# Recognition of a 7-cyano-7-deazaguanine reductase by a minibinder

The starting design is an 82-residue minibinder that rests its β-sheet against the target, NADPH-dependent 7-cyano-7-deazaguanine reductase.

Target sequence: MTLHENLKSLGSGTTGYRYARPDATLLEAFPSPFAQPDLNPAGAVGTLHIECPEFTCLCPMTGQPDFARIVIDYQPDTLCVESKSLKLYLGSFRMHGEFHEASVNRICNDLVRLISPLWLTVRGEFTPRGGIPFWPTAEYRRP

Starting design: YKFLTIEEFIEEVRRKFAENGDVFEPLEELIKEFAEENGYKMEEWKTAKGNIPVRLIKGKEYILFYIQPKNKTLYIFIRKRR

In silico complex, binder last:
């Protein structure tokens, strides 16, 4: 298994190399308008569907780029995820080598920690390279 | 120092925020003390723009203080499931 040698030189240190890592501190939230009675007098139940068609990361075994459409569905309780910050957060996976299941699970857990939704699902629709499509899903439902 | 009700606690949080809106530490100390005294689990996070969701959780009770220092705004959400 070979990682790209140029990934080792992206670090900020003089003697150490750092690989890019997903950065949940990039995430931002805002108060859900569905949770604010003056903004939701009808009491609508809000659900959000978000597609991020240009997700990329690295295969941990080969170092090759992997590509996916990330699909996120959730029902907010009190907070929604801010969409520009989600784009930046997903972009932070670009140089991260991790199994597809683990990346999808990490996204789910990071979002749940940020916004504490009533439920949330993350599906990674990874592009196959001559093989079987592989679409892991992580699901959270508040108990 | 103790509060008799959640409503009294919320009022004190509002008052302390009004006094110190861009300084989180006094507010955090107040919320943490209430959580410890009343058996709430306290969770907090710091968002990209420096906003701070602080969650108090006890069984089916859920209180969110969402603090926006730059906007000088505090949102309070109280949930209690049956």
């Amino acid at each position: 298994m070979t990682l790209h040698e140029n990934l080792k030189s992206l670090g900020s240190g003089t003697t150490g190399y750092r690989y890019a890592r997903p950065d949940a501190t990039l995430l931002e939230a805002f108060p859900s308008p569905f949770a604010q009675p003056d903004l939701n007098p009808a009491g609508a139940v809000g659900t959000l569907h978000i597609e991020c068609p240009e997700f990329t990361c690295l295969c941990p075994m080969t170092g090759q780029p992997d590509f996916a459409r990330i699909v996120i569905d959730y029902q907010p309780d009190t907070l929604c995820v801010e969409s520009k910050s989600l784009k930046l957060y997903l972009g932070s996976f670009r140089m991260h080598g991790e199994f597809h299941e683990a990346s999808v699970n990490r996204i789910c857990n990071d979002l749940v920690r940020l916004i504490s939704p009533l439920w949330l699902t993350v599906r990674g629709e990874f592009t196959p390279r001559g093989g079987i499509p592989f679409w892991p899903t992580a699901e959270y439902r508040r108990p | 120092y103790k509060f008799l009700t959640i409503e009294e606690f919320i009022e004190e949080v509002r008052r302390k925020f009004a006094e110190n809106g861009d300084v989180f530490e006094p507010l955090e100390e107040l919320i943490k003390e209430f959580a410890e005294e009343n058996g709430y689990k306290m969770e907090e996070w710091k968002t990209a723009k420096g906003n701070i969701p602080v969650r108090l959780i006890k069984g089916k009770e859920y209180i969110l203080f969402y603090i926006q220092p730059k906007n000088k705004t505090l949102y309070i959400f109280i949930r209690k499931r049956r």

On the binder's first strand, W45 lies against target A24 and R113. Binder T47, K49, N51 and Y66 hydrogen-bond to target E28, while R55 reaches the target backbone at R113 and L114. On the third and fourth strands, L64, Y66, Y75 and F77 cover a largely nonpolar patch around target P31, T78 and L79. Beside them, binder R79 forms a salt bridge with target D77.

All structures and effects described here come from computation, not experiment. Each design is made from, and compared with, the best so far, called the baseline.

## W45S

Computed binding goes up with W45S. The tryptophan on the binder's first strand touches target A24 and R113, whereas serine makes no lasting contact, and binder R55 also slips off target S116. These losses do not explain the gain, although the bulky indole may fit this spot poorly. The design becomes the baseline.

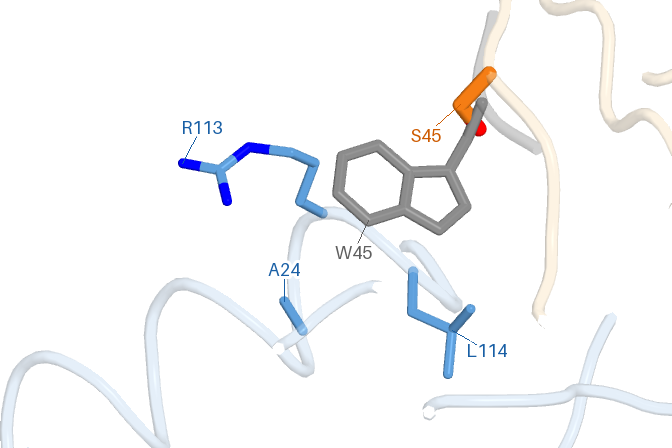
W45S beside target A24, R113 and L114, with the old side chain in gray, the new one in orange and target residues in blue. Each close-up shows one of several predicted models, with close polar atoms joined by dashes; the text counts only contacts that most of the models share.

## N51S+Y66F+F77Y+R81Y

These four edits send computed binding sharply down, leaving no reliable pose. In the baseline, binder N51 and Y66 both hydrogen-bond to target E28, and Y66 also bonds to the backbone of target A29. Serine is shorter than asparagine, and phenylalanine lacks the tyrosine hydroxyl. F77Y adds a hydroxyl near target P31, A35 and T78, and R81Y replaces the arginine next to target R142. Lost hydrogen bonds are a plausible cause, but no edit can be singled out.

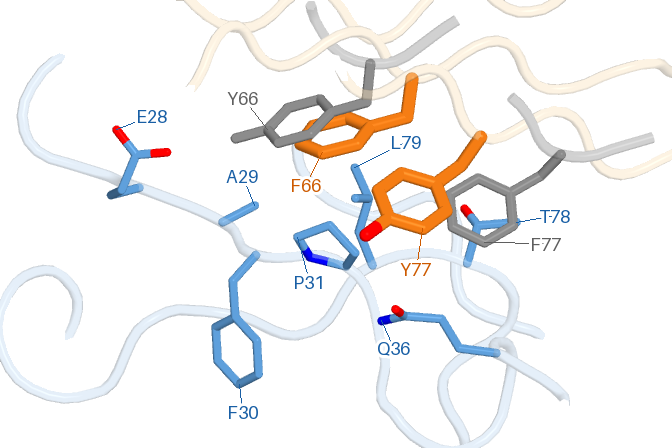
Y66F and F77Y, overlaid on the baseline pose, near target E28, A29, P31 and T78.

## R81D

With R81D alone, computed binding drops steeply, and the binder can no longer be placed with confidence. R81, in the binder's tail, lies against target R142, so a negative charge might seem a natural replacement. Perhaps the long side chain's contact matters more than the repulsion, but the contacts leave so large a loss unexplained.

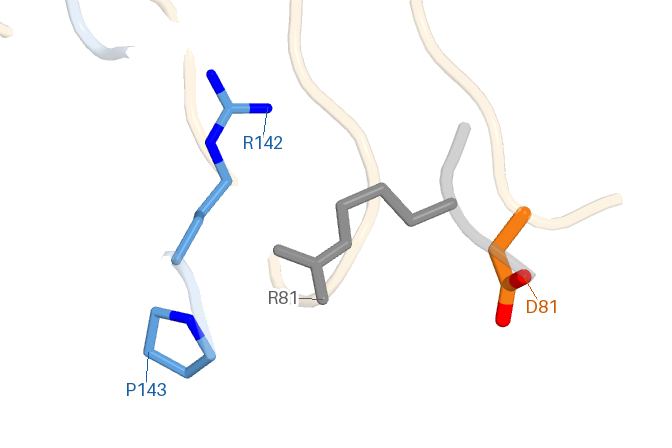
R81D, overlaid on the baseline pose, near target R142 and P143.

## Y75Q

Y75Q brings a large fall in computed binding and an uncertain pose. The tyrosine, on the binder's fourth strand, rests on target P31. Aromatic faces pair well with proline rings, and a flexible, polar glutamine probably cannot supply the same surface.

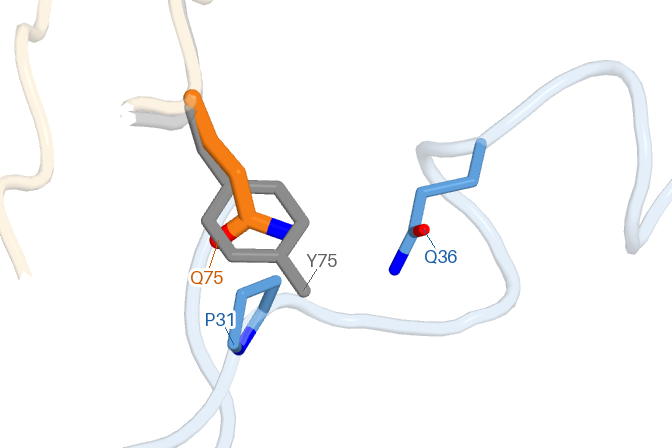
Y75Q, overlaid on the baseline pose, near target P31 and Q36.

## T47I+N51M+Y66F+R79V

Computed binding goes far down for this design, which has no dependable pose. Binder T47, N51 and Y66 all lose the groups that hydrogen-bond to target E28, and valine at binder position 79 cannot form the salt bridge with target D77. Nonpolar replacements would leave both carboxylates short of partners, a likely cost that cannot be divided among the edits.

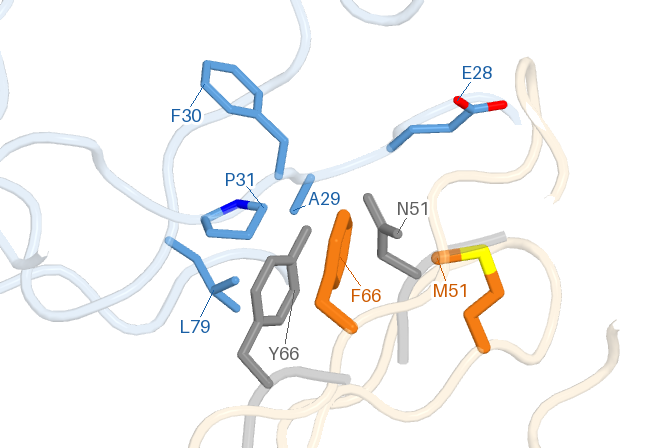
Y66F and N51M near target E28, A29, P31 and L79.

## Y62R+Y75W

This pair raises computed binding. Binder W75 keeps the tyrosine's contact with target P31 and extends to Q36, as suits a larger ring. On the third strand, Y62 only grazes target D77, T78 and S116 in the baseline; R62 instead lies against target R142, despite their like charges. Binder R81 is no longer close to that charge, and R55 regains target S116. The broader aromatic contact may contribute, but neither edit is tested alone. Both pass into the new baseline.

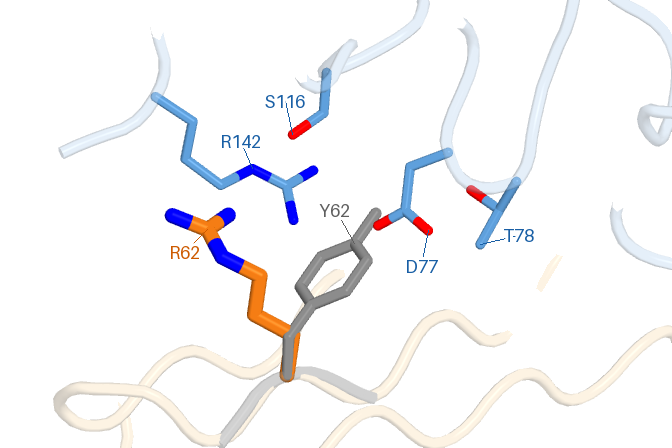
Y62R among target D77, T78, S116 and R142.

## Y1M+K16R+S45F+P53K

Computed binding goes up again. Binder positions 1 and 16 make no sustained contact before or after. F45, however, settles against target A24, T25, R113 and L114, which suggests that a single ring suits this site better than the original indole. On the second strand, P53 only brushes target L79. K53 lies along that leucine and hydrogen-bonds to target S116 and the backbone of R113, making use of both its hydrocarbon stem and its amino group.

Nearby, binder A48 shifts from target L26 and L27 to T25, and R55 loses its bond to the backbone of target L114. The new contacts point to F45 and K53 without separating their effects. All four edits carry forward.

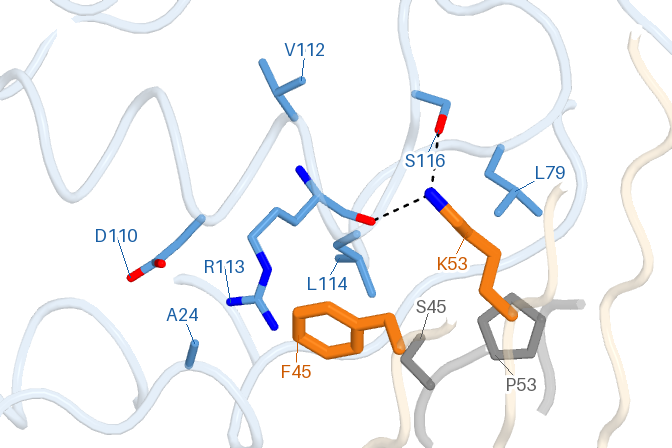
P53K and S45F near target A24, L79, R113, L114 and S116.

## D22H+E44I

Computed binding is essentially unchanged by D22H+E44I. Neither the binder's loop position 22 nor its first-strand position 44 engages the target with either side chain, so removing these negative charges appears to matter little. The baseline stays.

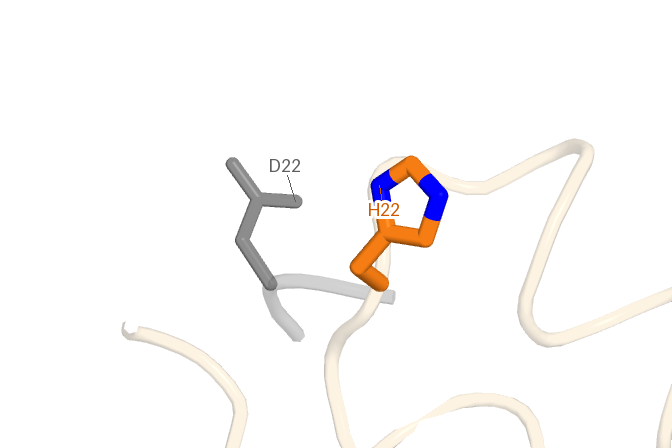
D22H, with no target residue near enough to be shown.

## R79L+R82W

Here computed binding goes down sharply. Binder L79 touches target T78 but gives up the arginine's salt bridge with D77. At the binder's C-terminus, W82 reaches target R142, where R82 has no stable contact. Binder K49 also loses its backbone hydrogen bond to target E28. The added nonpolar contacts seem a poor exchange for the polar ones, though either edit could be responsible. Neither is kept.

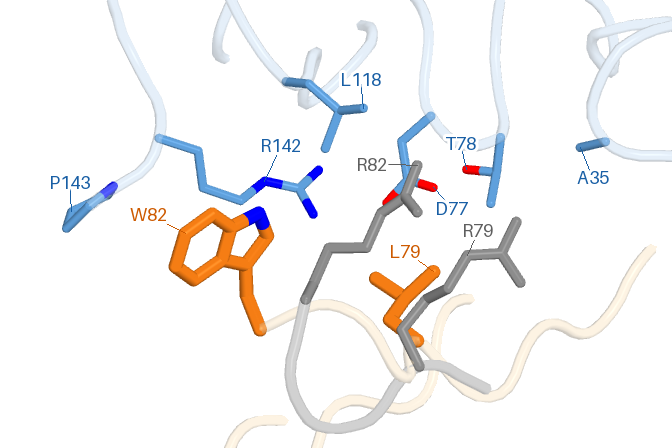
R79L and R82W near target D77, T78 and R142.

## E43D+Y66L

Together, these edits lower computed binding. Binder D43 forms a salt bridge with target R113 that E43 does not make. L66 retains contact with target L79 and meets F30 and P31, but has no hydroxyl to bond to the backbone of target A29. Binder F77 also loses touch with target A35. The missing tyrosine may outweigh the new salt bridge, and the baseline stands.

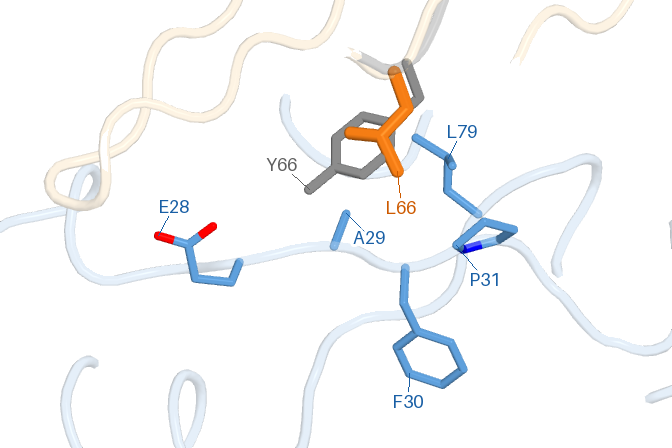
Y66L near target A29, F30, P31 and L79.

## K46L+A48G+L64G+R82K

A steep drop in computed binding follows, with no convincing placement of the binder. In the baseline, binder A48 touches target T25 and pairs with its backbone, while L64 rests on target L79. Glycine removes both side chains and may loosen the loop and strand that carry them. Binder K46 hardly reaches target T25 and R82 has no regular partner, so the glycines are the likelier, though unproven, cause.

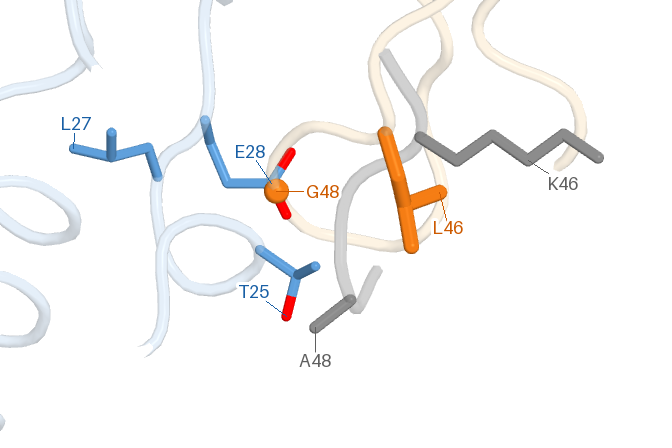
A48G and K46L, overlaid on the baseline pose, near target T25, L27 and E28.

## F45L+K49D+L64I+R79Q

This combination takes computed binding far below the baseline and leaves the pose unresolved. F45L removes the ring beside target A24 and L114, and L64I changes the shape presented to target L79. K49D puts a negative charge where the lysine lies along target E28, while R79Q neutralizes the partner of target D77. Both charge changes look unfavorable for these acidic sites, but their shares are unknown.

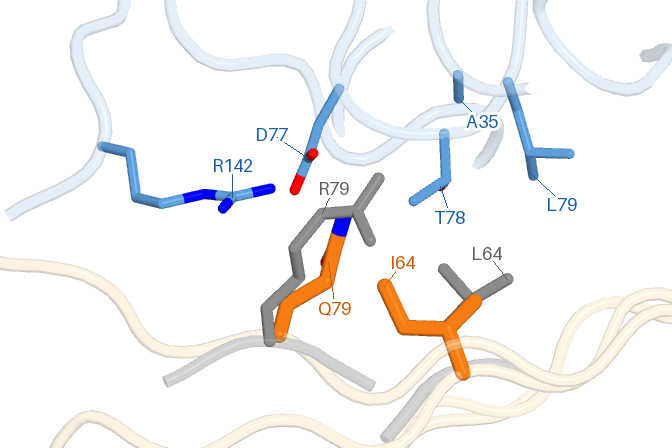
R79Q and L64I, overlaid on the baseline pose, near target D77, T78 and L79.

## K53Q+R55Q+Q68F+F77N

Computed binding falls heavily, and no trustworthy pose emerges. Glutamine shortens binder K53, which reaches target L79, R113 and S116, and binder R55, which lies against target S116. F77N takes the ring away from target A35 and T78, while Q68F alters a position with no persistent contact. Any relief of repulsion between binder R55 and target R142 is apparently not enough to offset the other changes.

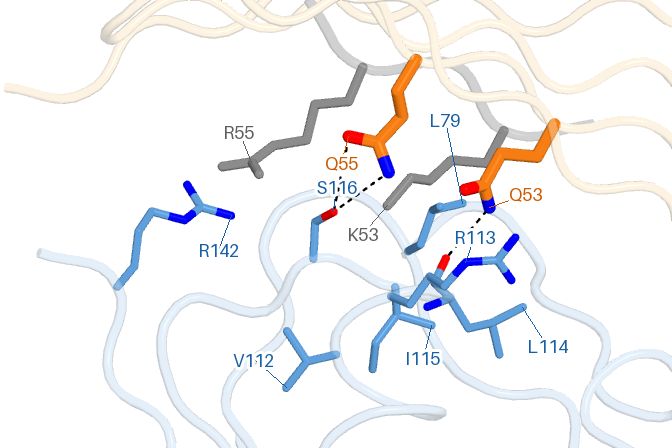
K53Q and R55Q near target L79, R113, S116 and R142.

## I10V+L74I

These edits leave computed binding about level. Position 10 is in the binder's first helix and position 74 on its fourth strand. Neither holds a contact with the target before or after, and the conservative replacements seem to be tolerated. They are not carried forward.

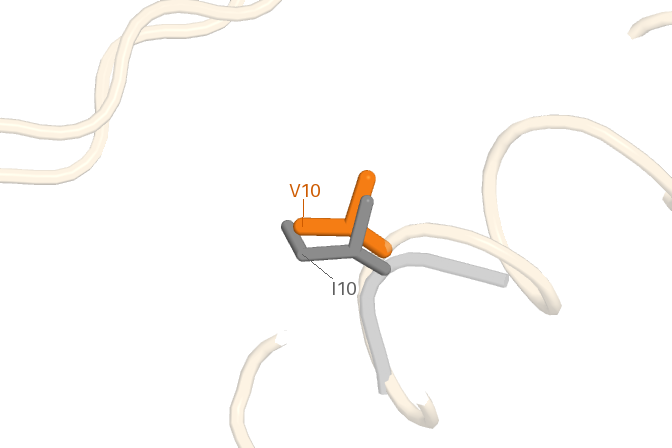
I10V, with no target residue in range.

## F45R+T47S+Y66F+F77N

Computed binding goes down by a wide margin, without a credible pose. F45R brings a positive charge next to target R113, and T47S trims a side chain that touches target E28. Y66F removes the hydroxyl bonded to the backbone of target A29, and F77N withdraws the ring from target A35 and T78. Every design containing Y66F fares badly, but always alongside other edits, so the hydroxyl's importance remains an inference.

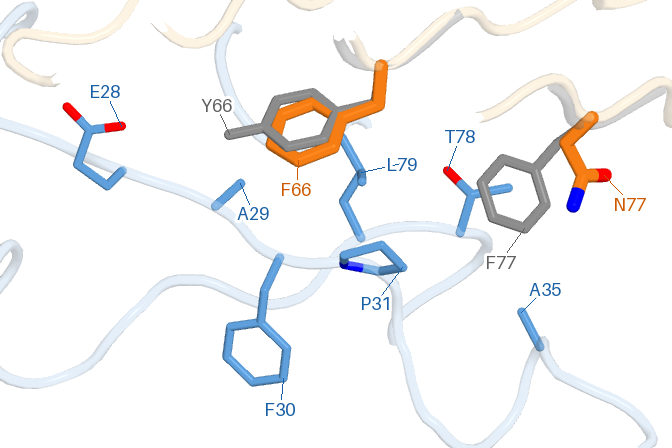
Y66F and F77N, overlaid on the baseline pose, near target A29, A35, T78 and L79.

## E43D

On its own, E43D makes no appreciable difference to computed binding. Binder D43 has no lasting target contact, and the salt bridge to target R113 seen in E43D+Y66L does not appear. That pair's decline therefore probably comes from Y66L. The baseline is retained.

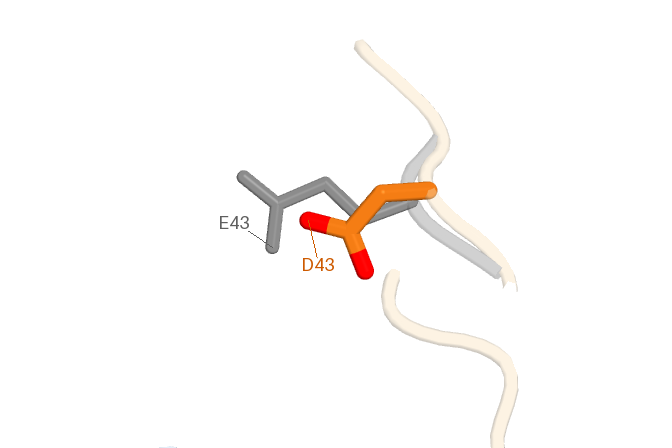
E43D, with no target residue close enough to appear.

## F45V+A48N

With this pair, computed binding goes down greatly, and the pose shifts. Binder V45 still touches target R113 but no longer reaches A24, T25 or L114. N48 preserves the alanine's contact and backbone pairing with target T25. The smaller footprint at position 45 is the more evident loss, but since serine there outperforms tryptophan, size alone is no explanation, and A48N may contribute. The design is set aside.

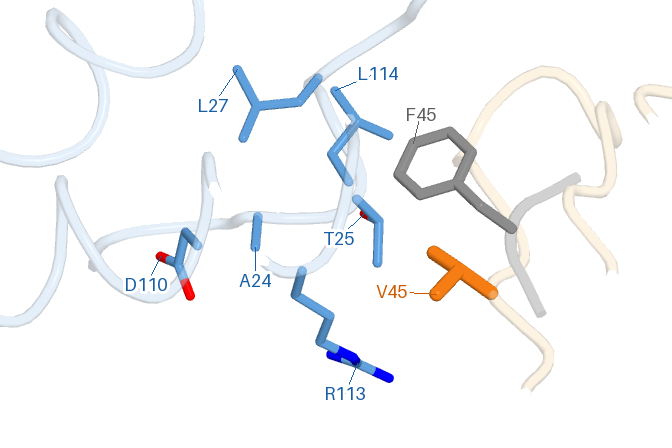
F45V near target A24, T25, R113 and L114.

## The resulting design

The best design overall is the baseline set by Y1M+K16R+S45F+P53K. It differs from the start by Y1M+K16R+W45F+P53K+Y62R+Y75W, with far higher computed binding and a confidently predicted interface.

Final design: MKFLTIEEFIEEVRRRFAENGDVFEPLEELIKEFAEENGYKMEEFKTAKGNIKVRLIKGKERILFYIQPKNKTLWIFIRKRR

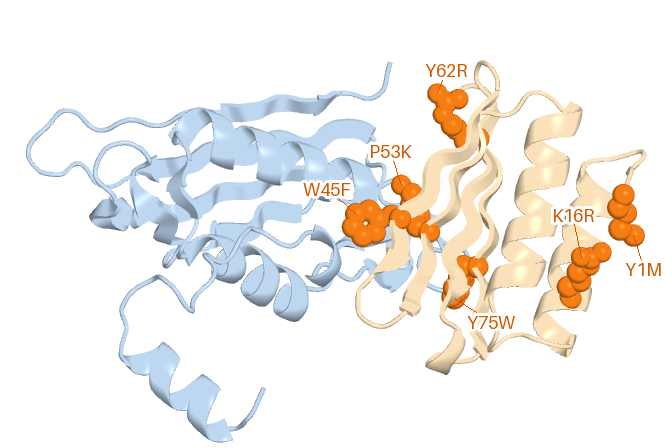
The final complex, with the target in pale blue, the binder in pale orange and side chains that differ from the start as orange spheres.

## What this target wants from a binder

The predictions favor a sheet that combines aromatic contacts with well-placed polar groups. At binder position 75, they prefer an aromatic ring against target P31, with tryptophan also reaching Q36. The best design has F45 against target A24, T25, R113 and L114, F77 on target A35 and T78, and L64 on target L79.

Its polar contacts come from binder T47, N51 and the K49 backbone at target E28, and from the A48 backbone at target T25. The Y66 hydroxyl meets the backbone of target A29, the long K53 reaches target R113 and S116, and R79 pairs with target D77. Most of these preferences rest on combined edits and remain tentative.

The predictions disfavor glutamine at binder position 75, aspartate at 81 and probably leucine at 66, as well as combinations that strip the partners from target E28 or D77. Neither an added salt bridge nor the removal of a like-charge pair guarantees higher computed binding, and the edits confined to positions without target contact leave it about the same.